Side-chain swaps in a nanobody designed against ribonuclease VapC

The target is ribonuclease VapC from Planctomycetota, possibly one domain of the full protein: MNPCFGDTSYFLAMLIPSDVNHAAAMRWARVNRRPIISTEYVVVEVGNFLSPPRTRRLLVRFMDTLRSSHRFSLIPASSDLLERGIRLYEDRSDKSWSLTDCISFVVMRERDISEALTGDRHFEQAGFRALLKQAP

The starting nanobody, numbered sequentially along its chain, is: QVQLVESGGGLVQAGGSLRLSCVVSGSDFFFSLVGWYRQAPGKQRELVAAIYLETDIKYVDSVKGRFTISKDNAKKTVYLQMNSLKPEDTADYFCNLEDLLVNPEEVWGQGTQVTVSS

Co-folded model of the target and the binder:
Amino acid sequence: MNPCFGDTSYFLAMLIPSDVNHAAAMRWARVNRRPIISTEYVVVEVGNFLSPPRTRRLLVRFMDTLRSSHRFSLIPASSDLLERGIRLYEDRSDKSWSLTDCISFVVMRERDISEALTGDRHFEQAGFRALLKQAP
Amino acid sequence: QVQLVESGGGLVQAGGSLRLSCVVSGSDFFFSLVGWYRQAPGKQRELVAAIYLETDIKYVDSVKGRFTISKDNAKKTVYLQMNSLKPEDTADYFCNLEDLLVNPEEVWGQGTQVTVSS
Repeated sequence: MNPCFGDTSYFLAMLIPSDVNHAAAMRWARVNRRPIISTEYVVVEVGNFLSPPRTRRLLVRFMDTLRSSHRFSLIPASSDLLERGIRLYEDRSDKSWSLTDCISFVVMRERDISEALTGDRHFEQAGFRALLKQAP
Repeated sequence: QVQLVESGGGLVQAGGSLRLSCVVSGSDFFFSLVGWYRQAPGKQRELVAAIYLETDIKYVDSVKGRFTISKDNAKKTVYLQMNSLKPEDTADYFCNLEDLLVNPEEVWGQGTQVTVSS
């Protein structure tokens, strides 16, 4: 099966039932059998969102789950990846893409991944499909 | 290996109460969608209640206000509190688990019989 990319908005939607994308994320999670690739930079974004005391413990539980999964691959942070992400960030000064998004786009291009579990329009602007905006 | 063990079924008079338990082993219970299904003789299995995390809960209309699903993450156990039982609630009750983040595989328990006498 061709892998898809797991974005911050997907993970937050799965972790926070009140998230606007929760229903879409659940629909995809129940049917999607594709391998999911993500990055440690996405994990940092998830962790930052969960930083308030009432949600802090969710991150540890989330990481334990991802580490135990055969389906999930987490690309490590590296200086090379960061620098390539910064280069895209600089090259697209016409966009409001976050550095994490730029890093995600670099990974997706490198691994020939065209679809992401995300509700973020920036993925569409970069030429990818945003799966949470579509029916499974 | 994921295993689901149901308990708490039995014979009860109409208007009575029962509490079903489903103990889960071998799975990441926290991020799993867990539910109770029932199957009466000659009928198809139908959803009764489902819970994801502690707060995303769904019930079939016929049990709303009478049944309550809950979970205990420390004990890896899902409960179904069944109040105001009716003869039409008579069925085999099955626990079901779907691993949404780890392993998108559906697992079923062996079931526990509930019989409501009039």

All structures and binding changes are computed rather than measured, and reflect how a structure prediction model rates each variant's interface.

1. In the model, L100Y renders the binder far less sticky toward the target than the starting design, which serves as the first reference. L100 sits in the binder's CDR3 loop and rests against the target's helical residues M14, M26, A29 and R30. These offer a largely nonpolar surface, well suited to a branched aliphatic side chain. With tyrosine, the model cannot place the binder reliably, so the new contacts are unknown. The longer, flatter side chain may fit poorly in the space that leucine fills.

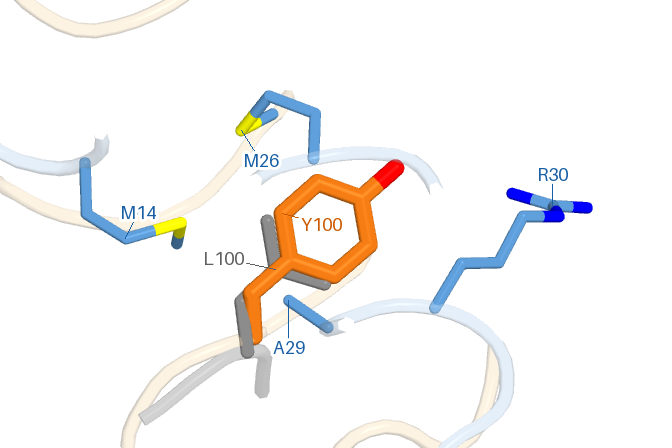
L100Y beside target residues M14, M26, A29 and R30, with the old side chain in gray, the new one in orange and the target's residues in blue. In every panel, a dashed line is a polar contact in that particular model; the text counts only contacts that most of the models share.

2. Once E105D is in the sequence, predicted affinity is essentially unchanged. E105, in CDR3, has no consistent contact with the target. The shorter aspartate forms a salt bridge with the target's loop residue R33, while the binder's P104 loses its backbone hydrogen bond to that same arginine. The gain and the loss may offset each other, and the swap is not retained.

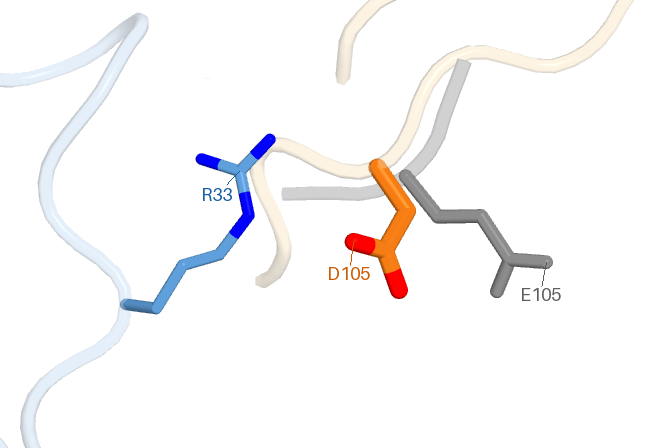
E105D with target residue R33.

3. L100W is expected to weaken binding sharply. Tryptophan keeps this CDR3 position hydrophobic, but puts a rigid double ring where leucine meets the target's M14, M26, A29 and R30. No dependable binding arrangement emerges. Taken with the tyrosine variant, this suggests that the site is sensitive to size and shape, and that nonpolar character alone is not enough.

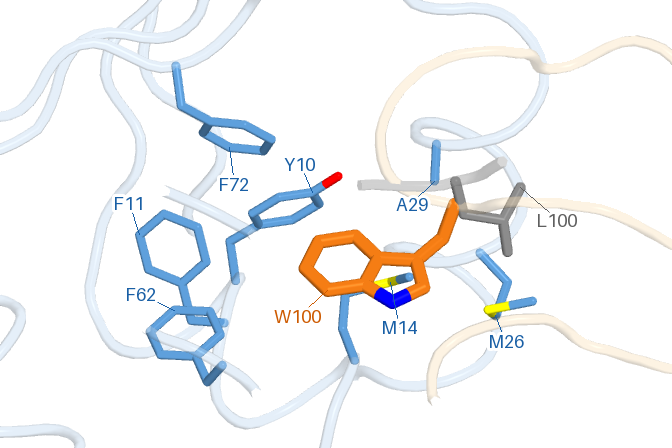
L100W among target residues Y10, F11, M14, M26, A29, F62 and F72.

4. L100D renders the modelled binder much less sticky toward the target. Aspartate is compact and could in principle pair with the target's R30, but the position also faces M14, M26 and A29, and the resulting complex is too uncertain to interpret. A carboxylate is costly to remove from water and cannot replace leucine's hydrocarbon surface, which probably outweighs any attraction to the arginine.

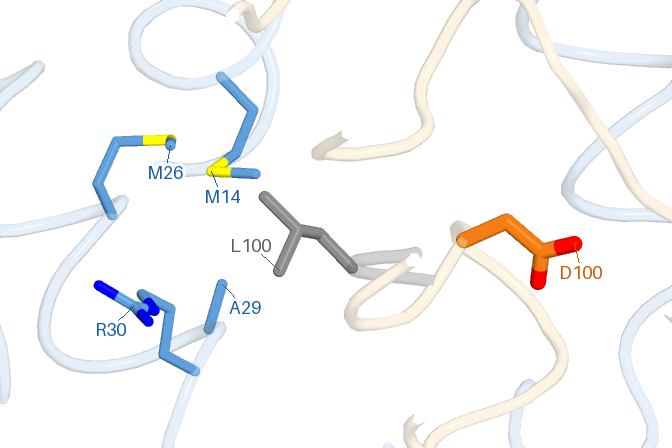
L100D laid onto the earlier design's pose, with target residues M14, M26, A29 and R30.

5. With L33D in the sequence, computed affinity is far lower. The binder's L33, in CDR1, lies against the target's R30, which also forms a salt bridge with the binder's E98. Aspartate might seem a natural partner for arginine, yet the model finds no convincing placement for this variant. Leucine may be valuable for covering the hydrocarbon part of the arginine side chain, and a second acid near E98 may be unfavorable. The starting design remains the reference.

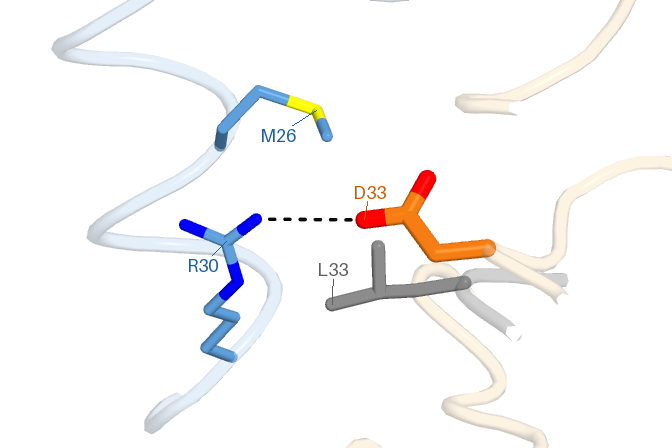
L33D with target residues M26 and R30.

6. L101S is expected to weaken binding greatly. In the reference, this CDR3 leucine contacts the target's helical residues M14 and T65. Serine is much smaller and polar, and with it the binder's position on the target becomes uncertain. The likely cause is the loss of nonpolar bulk between those two residues, which a short hydroxyl side chain cannot supply.

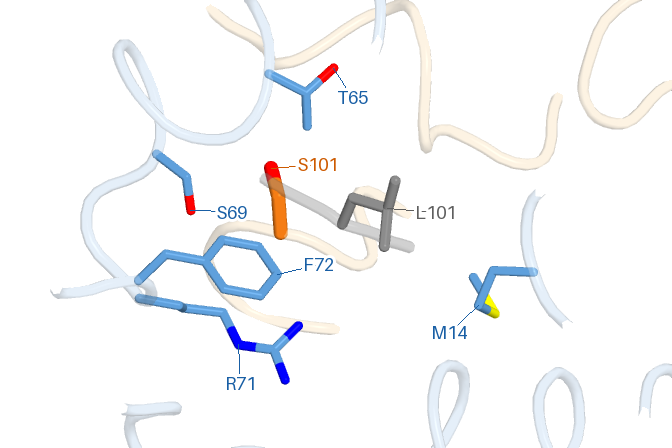
L101S with target residues M14, T65, S69, R71 and F72.

7. In the prediction, L53R makes the binder less sticky toward the target. L53, in CDR2, sits against the target's L15 and the loop residue P17. Arginine keeps the P17 contact but exchanges the packing against L15 for a hydrogen bond to its backbone. That bond apparently does not repay the lost hydrophobic contact and the cost of bringing a charge to a nonpolar patch. Leucine stays.

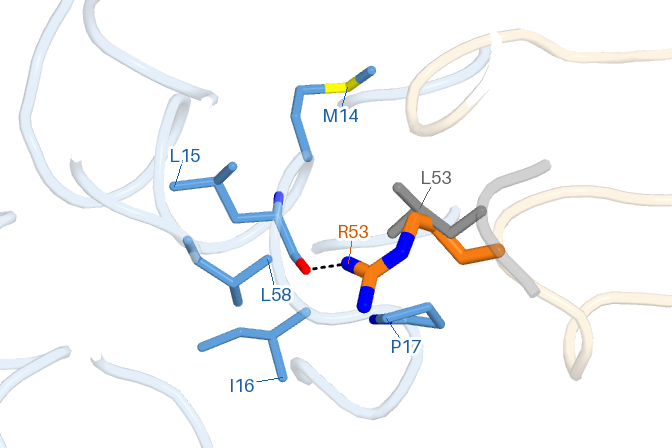
L53R with target residues M14, L15, I16, P17 and L58.

8. Once D28Y is introduced, predicted affinity is lower. The binder's D28, in CDR1, lies against the target's helical T65 and hydrogen-bonds to it. Tyrosine gives up both interactions and only grazes the target's S68. A short polar side chain seems better placed to meet the threonine than a long aromatic one, and the reference is unchanged.

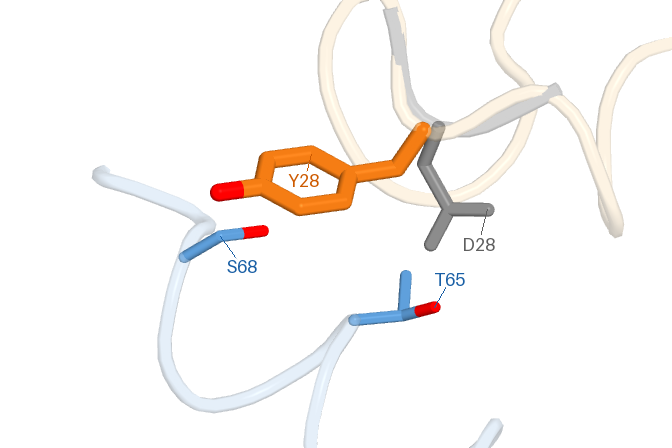
D28Y with target residues T65 and S68.

9. L101W is expected to improve binding. Tryptophan preserves leucine's contacts with the target's M14 and T65 and extends to F11, L15 and F62, while its backbone gains a hydrogen bond to the target's R71. Elsewhere in the binder, D28 no longer lies closely against T65, and P104 loses its backbone hydrogen bond to the target's R33. The large indole ring appears to fill a hydrophobic pocket that leucine only partly occupies, a reading that also fits the serine result. This variant becomes the reference.

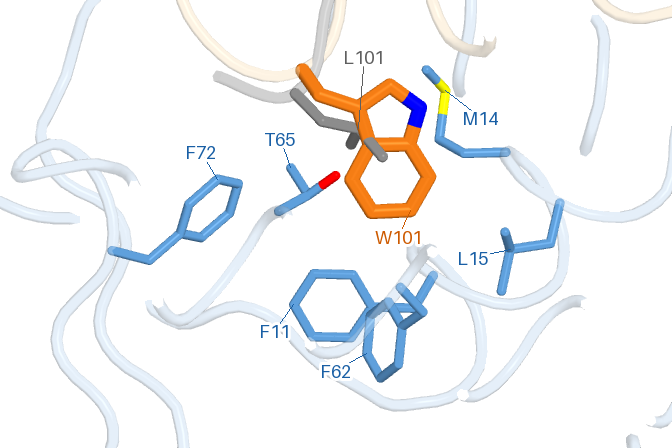
L101W with target residues F11, M14, L15, F62, T65 and F72.

10. Added to the reference that now carries W101, L100W renders the binder far less sticky in the model. This time the contacts can be read: W100 meets the target's M14, M26, A29 and R30, as leucine does, and makes a backbone hydrogen bond to the target's R71. However, W101 loses its own bond to R71, and the binder's L33 loses contact with the target's R30. These changes do not fully explain so large a drop, although they suggest that the ring displaces its neighbors without reaching new surface. L100 is kept.

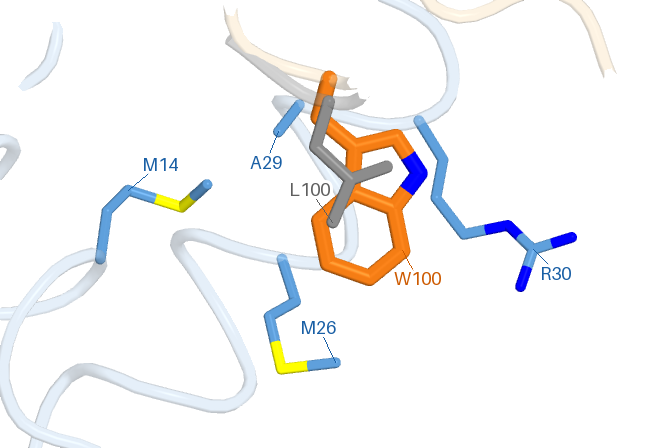
L100W with target residues M14, M26, A29 and R30.

11. With E98Q in the sequence, predicted affinity is higher. E98, in CDR3, forms a salt bridge with the target's R30. Glutamine is similar in size but neutral, and it hydrogen-bonds to both the side chain and the backbone of R30. The binder's F31 meanwhile loses contact with the target's F62. An amide can donate as well as accept hydrogen bonds, and it is less costly to shield from water than a carboxylate, so either property could contribute. The reference now carries E98Q and L101W.

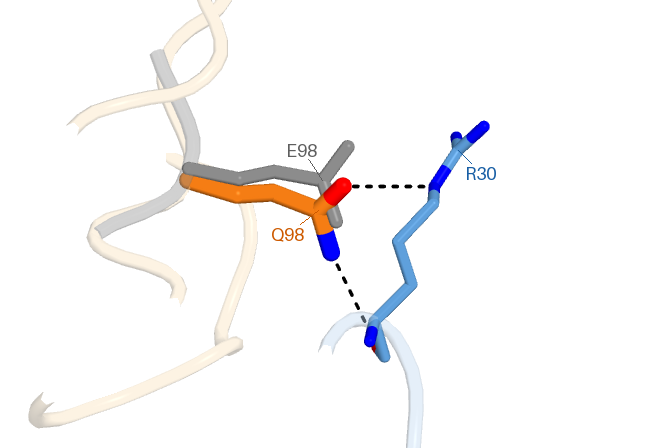
E98Q with target residue R30.

12. Q98I is expected to leave binding about as it is. Isoleucine cannot make glutamine's hydrogen bonds and has only marginal contact with the target's R30. The binder's F31 regains the target's F62, while the binder's L33 loses R30. Since a nonpolar residue does about as well as the amide, the earlier gain may owe more to removing the negative charge than to the new hydrogen bonds. Q98 stays in the reference.

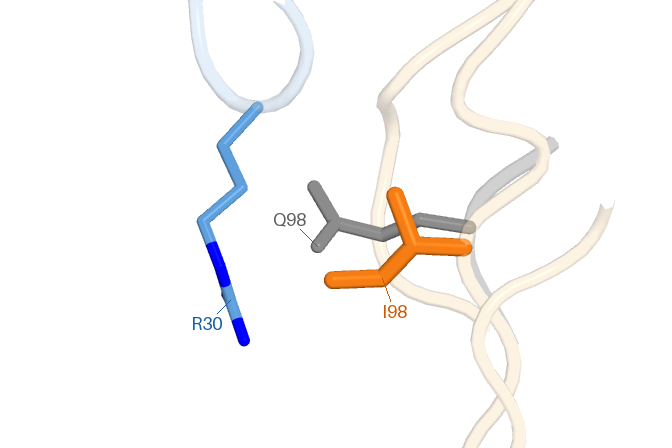
Q98I with target residue R30.

13. According to the model, D28N makes the binder stickier toward the target. Asparagine keeps the hydrogen bond that aspartate makes from CDR1 to the target's T65, and the binder's W101 gains a contact with the target's L66. The contacts at position 28 itself do not explain the improvement. Removing the charge while keeping a short polar group may let this side of the interface settle more closely, whereas tyrosine, also neutral, sacrifices the T65 bond. D28N joins E98Q and L101W in the reference.

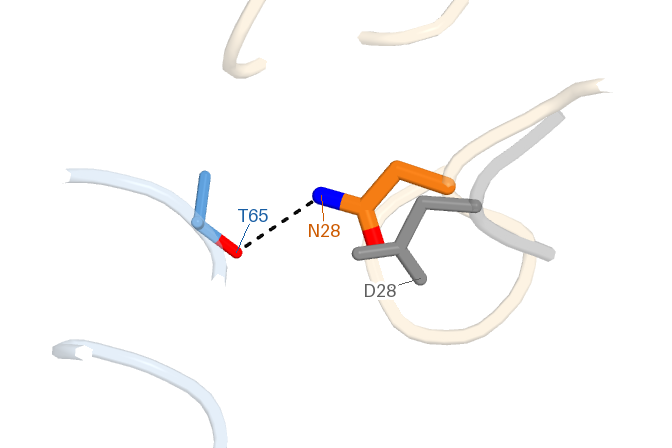
D28N with target residue T65.

14. Once Y52H is in place, computed affinity is much lower. Y52, in CDR2, nestles against the target's M14, H22 and M26 and hydrogen-bonds to the M14 backbone. The smaller histidine retains only the M26 contact. Other binder residues lose contacts too: L33 with the target's R30, L100 with M14, and W101 with L66. A new salt bridge between the binder's E54 and the target's R57 does not compensate. Tyrosine's reach and hydroxyl group appear to hold the binder in a position that benefits all three CDR loops.

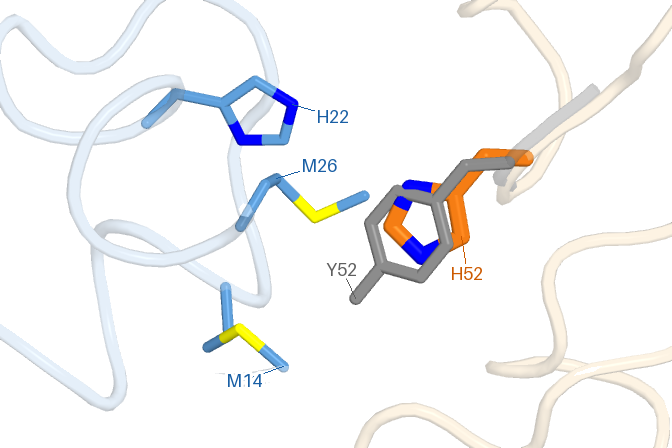
Y52H with target residues M14, H22 and M26.

15. Y52K is expected to weaken binding severely. Lysine is long, but it is flexible and charged, and it lacks the flat ring that tyrosine presents to the target's M14, H22 and M26. The model does not settle on a trustworthy complex. Together with the histidine variant, this suggests that the site needs tyrosine's combination of a broad aromatic face and a well-placed hydroxyl. Y52 is retained.

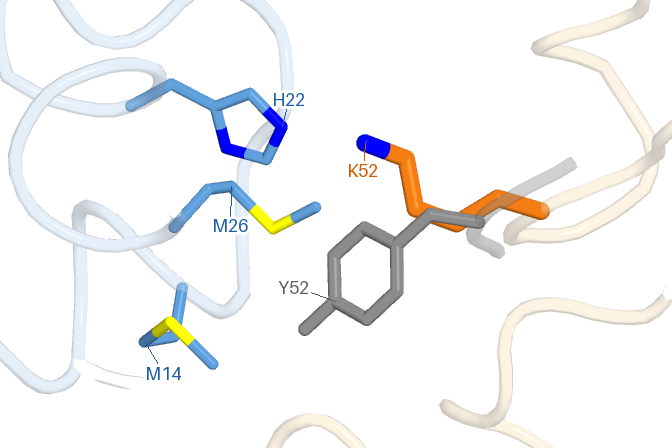
Y52K with target residues M14, H22 and M26.

The best design overall is variant 13, which carries D28N, E98Q and L101W. It is predicted to bind far better than the starting nanobody, and its interface is modelled with confidence. Its sequence is: QVQLVESGGGLVQAGGSLRLSCVVSGSNFFFSLVGWYRQAPGKQRELVAAIYLETDIKYVDSVKGRFTISKDNAKKTVYLQMNSLKPEDTADYFCNLQDLWVNPEEVWGQGTQVTVSS

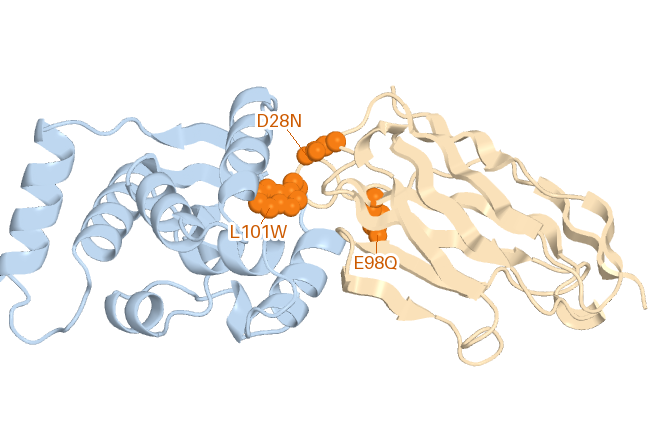
The whole final complex, with the target in pale blue, the binder in pale orange and the side chains that differ from the start as orange spheres.

The predictions favor a binder that covers this mostly helical face of VapC with closely fitted hydrophobic side chains. Binder position 101 favors a large aromatic residue: in the final complex, tryptophan contacts the target's F11, M14, L15, F62, T65, L66 and F72, and its backbone bonds to R71. Position 100 favors leucine against the target's M14, M26, A29 and R30, and position 52 favors tyrosine, with its hydrogen bond to the M14 backbone. Leucines are also preferred at position 33, against the target's R30, and at position 53, against L15 and P17. The binder's F30, F31, D56, V102 and P104 complete the interface, but their importance is untested.

Around this core, the predictions favor neutral side chains: asparagine at binder position 28 to bond with the target's T65, and glutamine or isoleucine at position 98, beside R30. They disfavor aromatic rings at position 100, tyrosine at 28, a small polar residue at 101, histidine or lysine at 52, and charges in place of the interface leucines. Although the target presents several arginines here, pairing them with acids brings no predicted gain in these variants.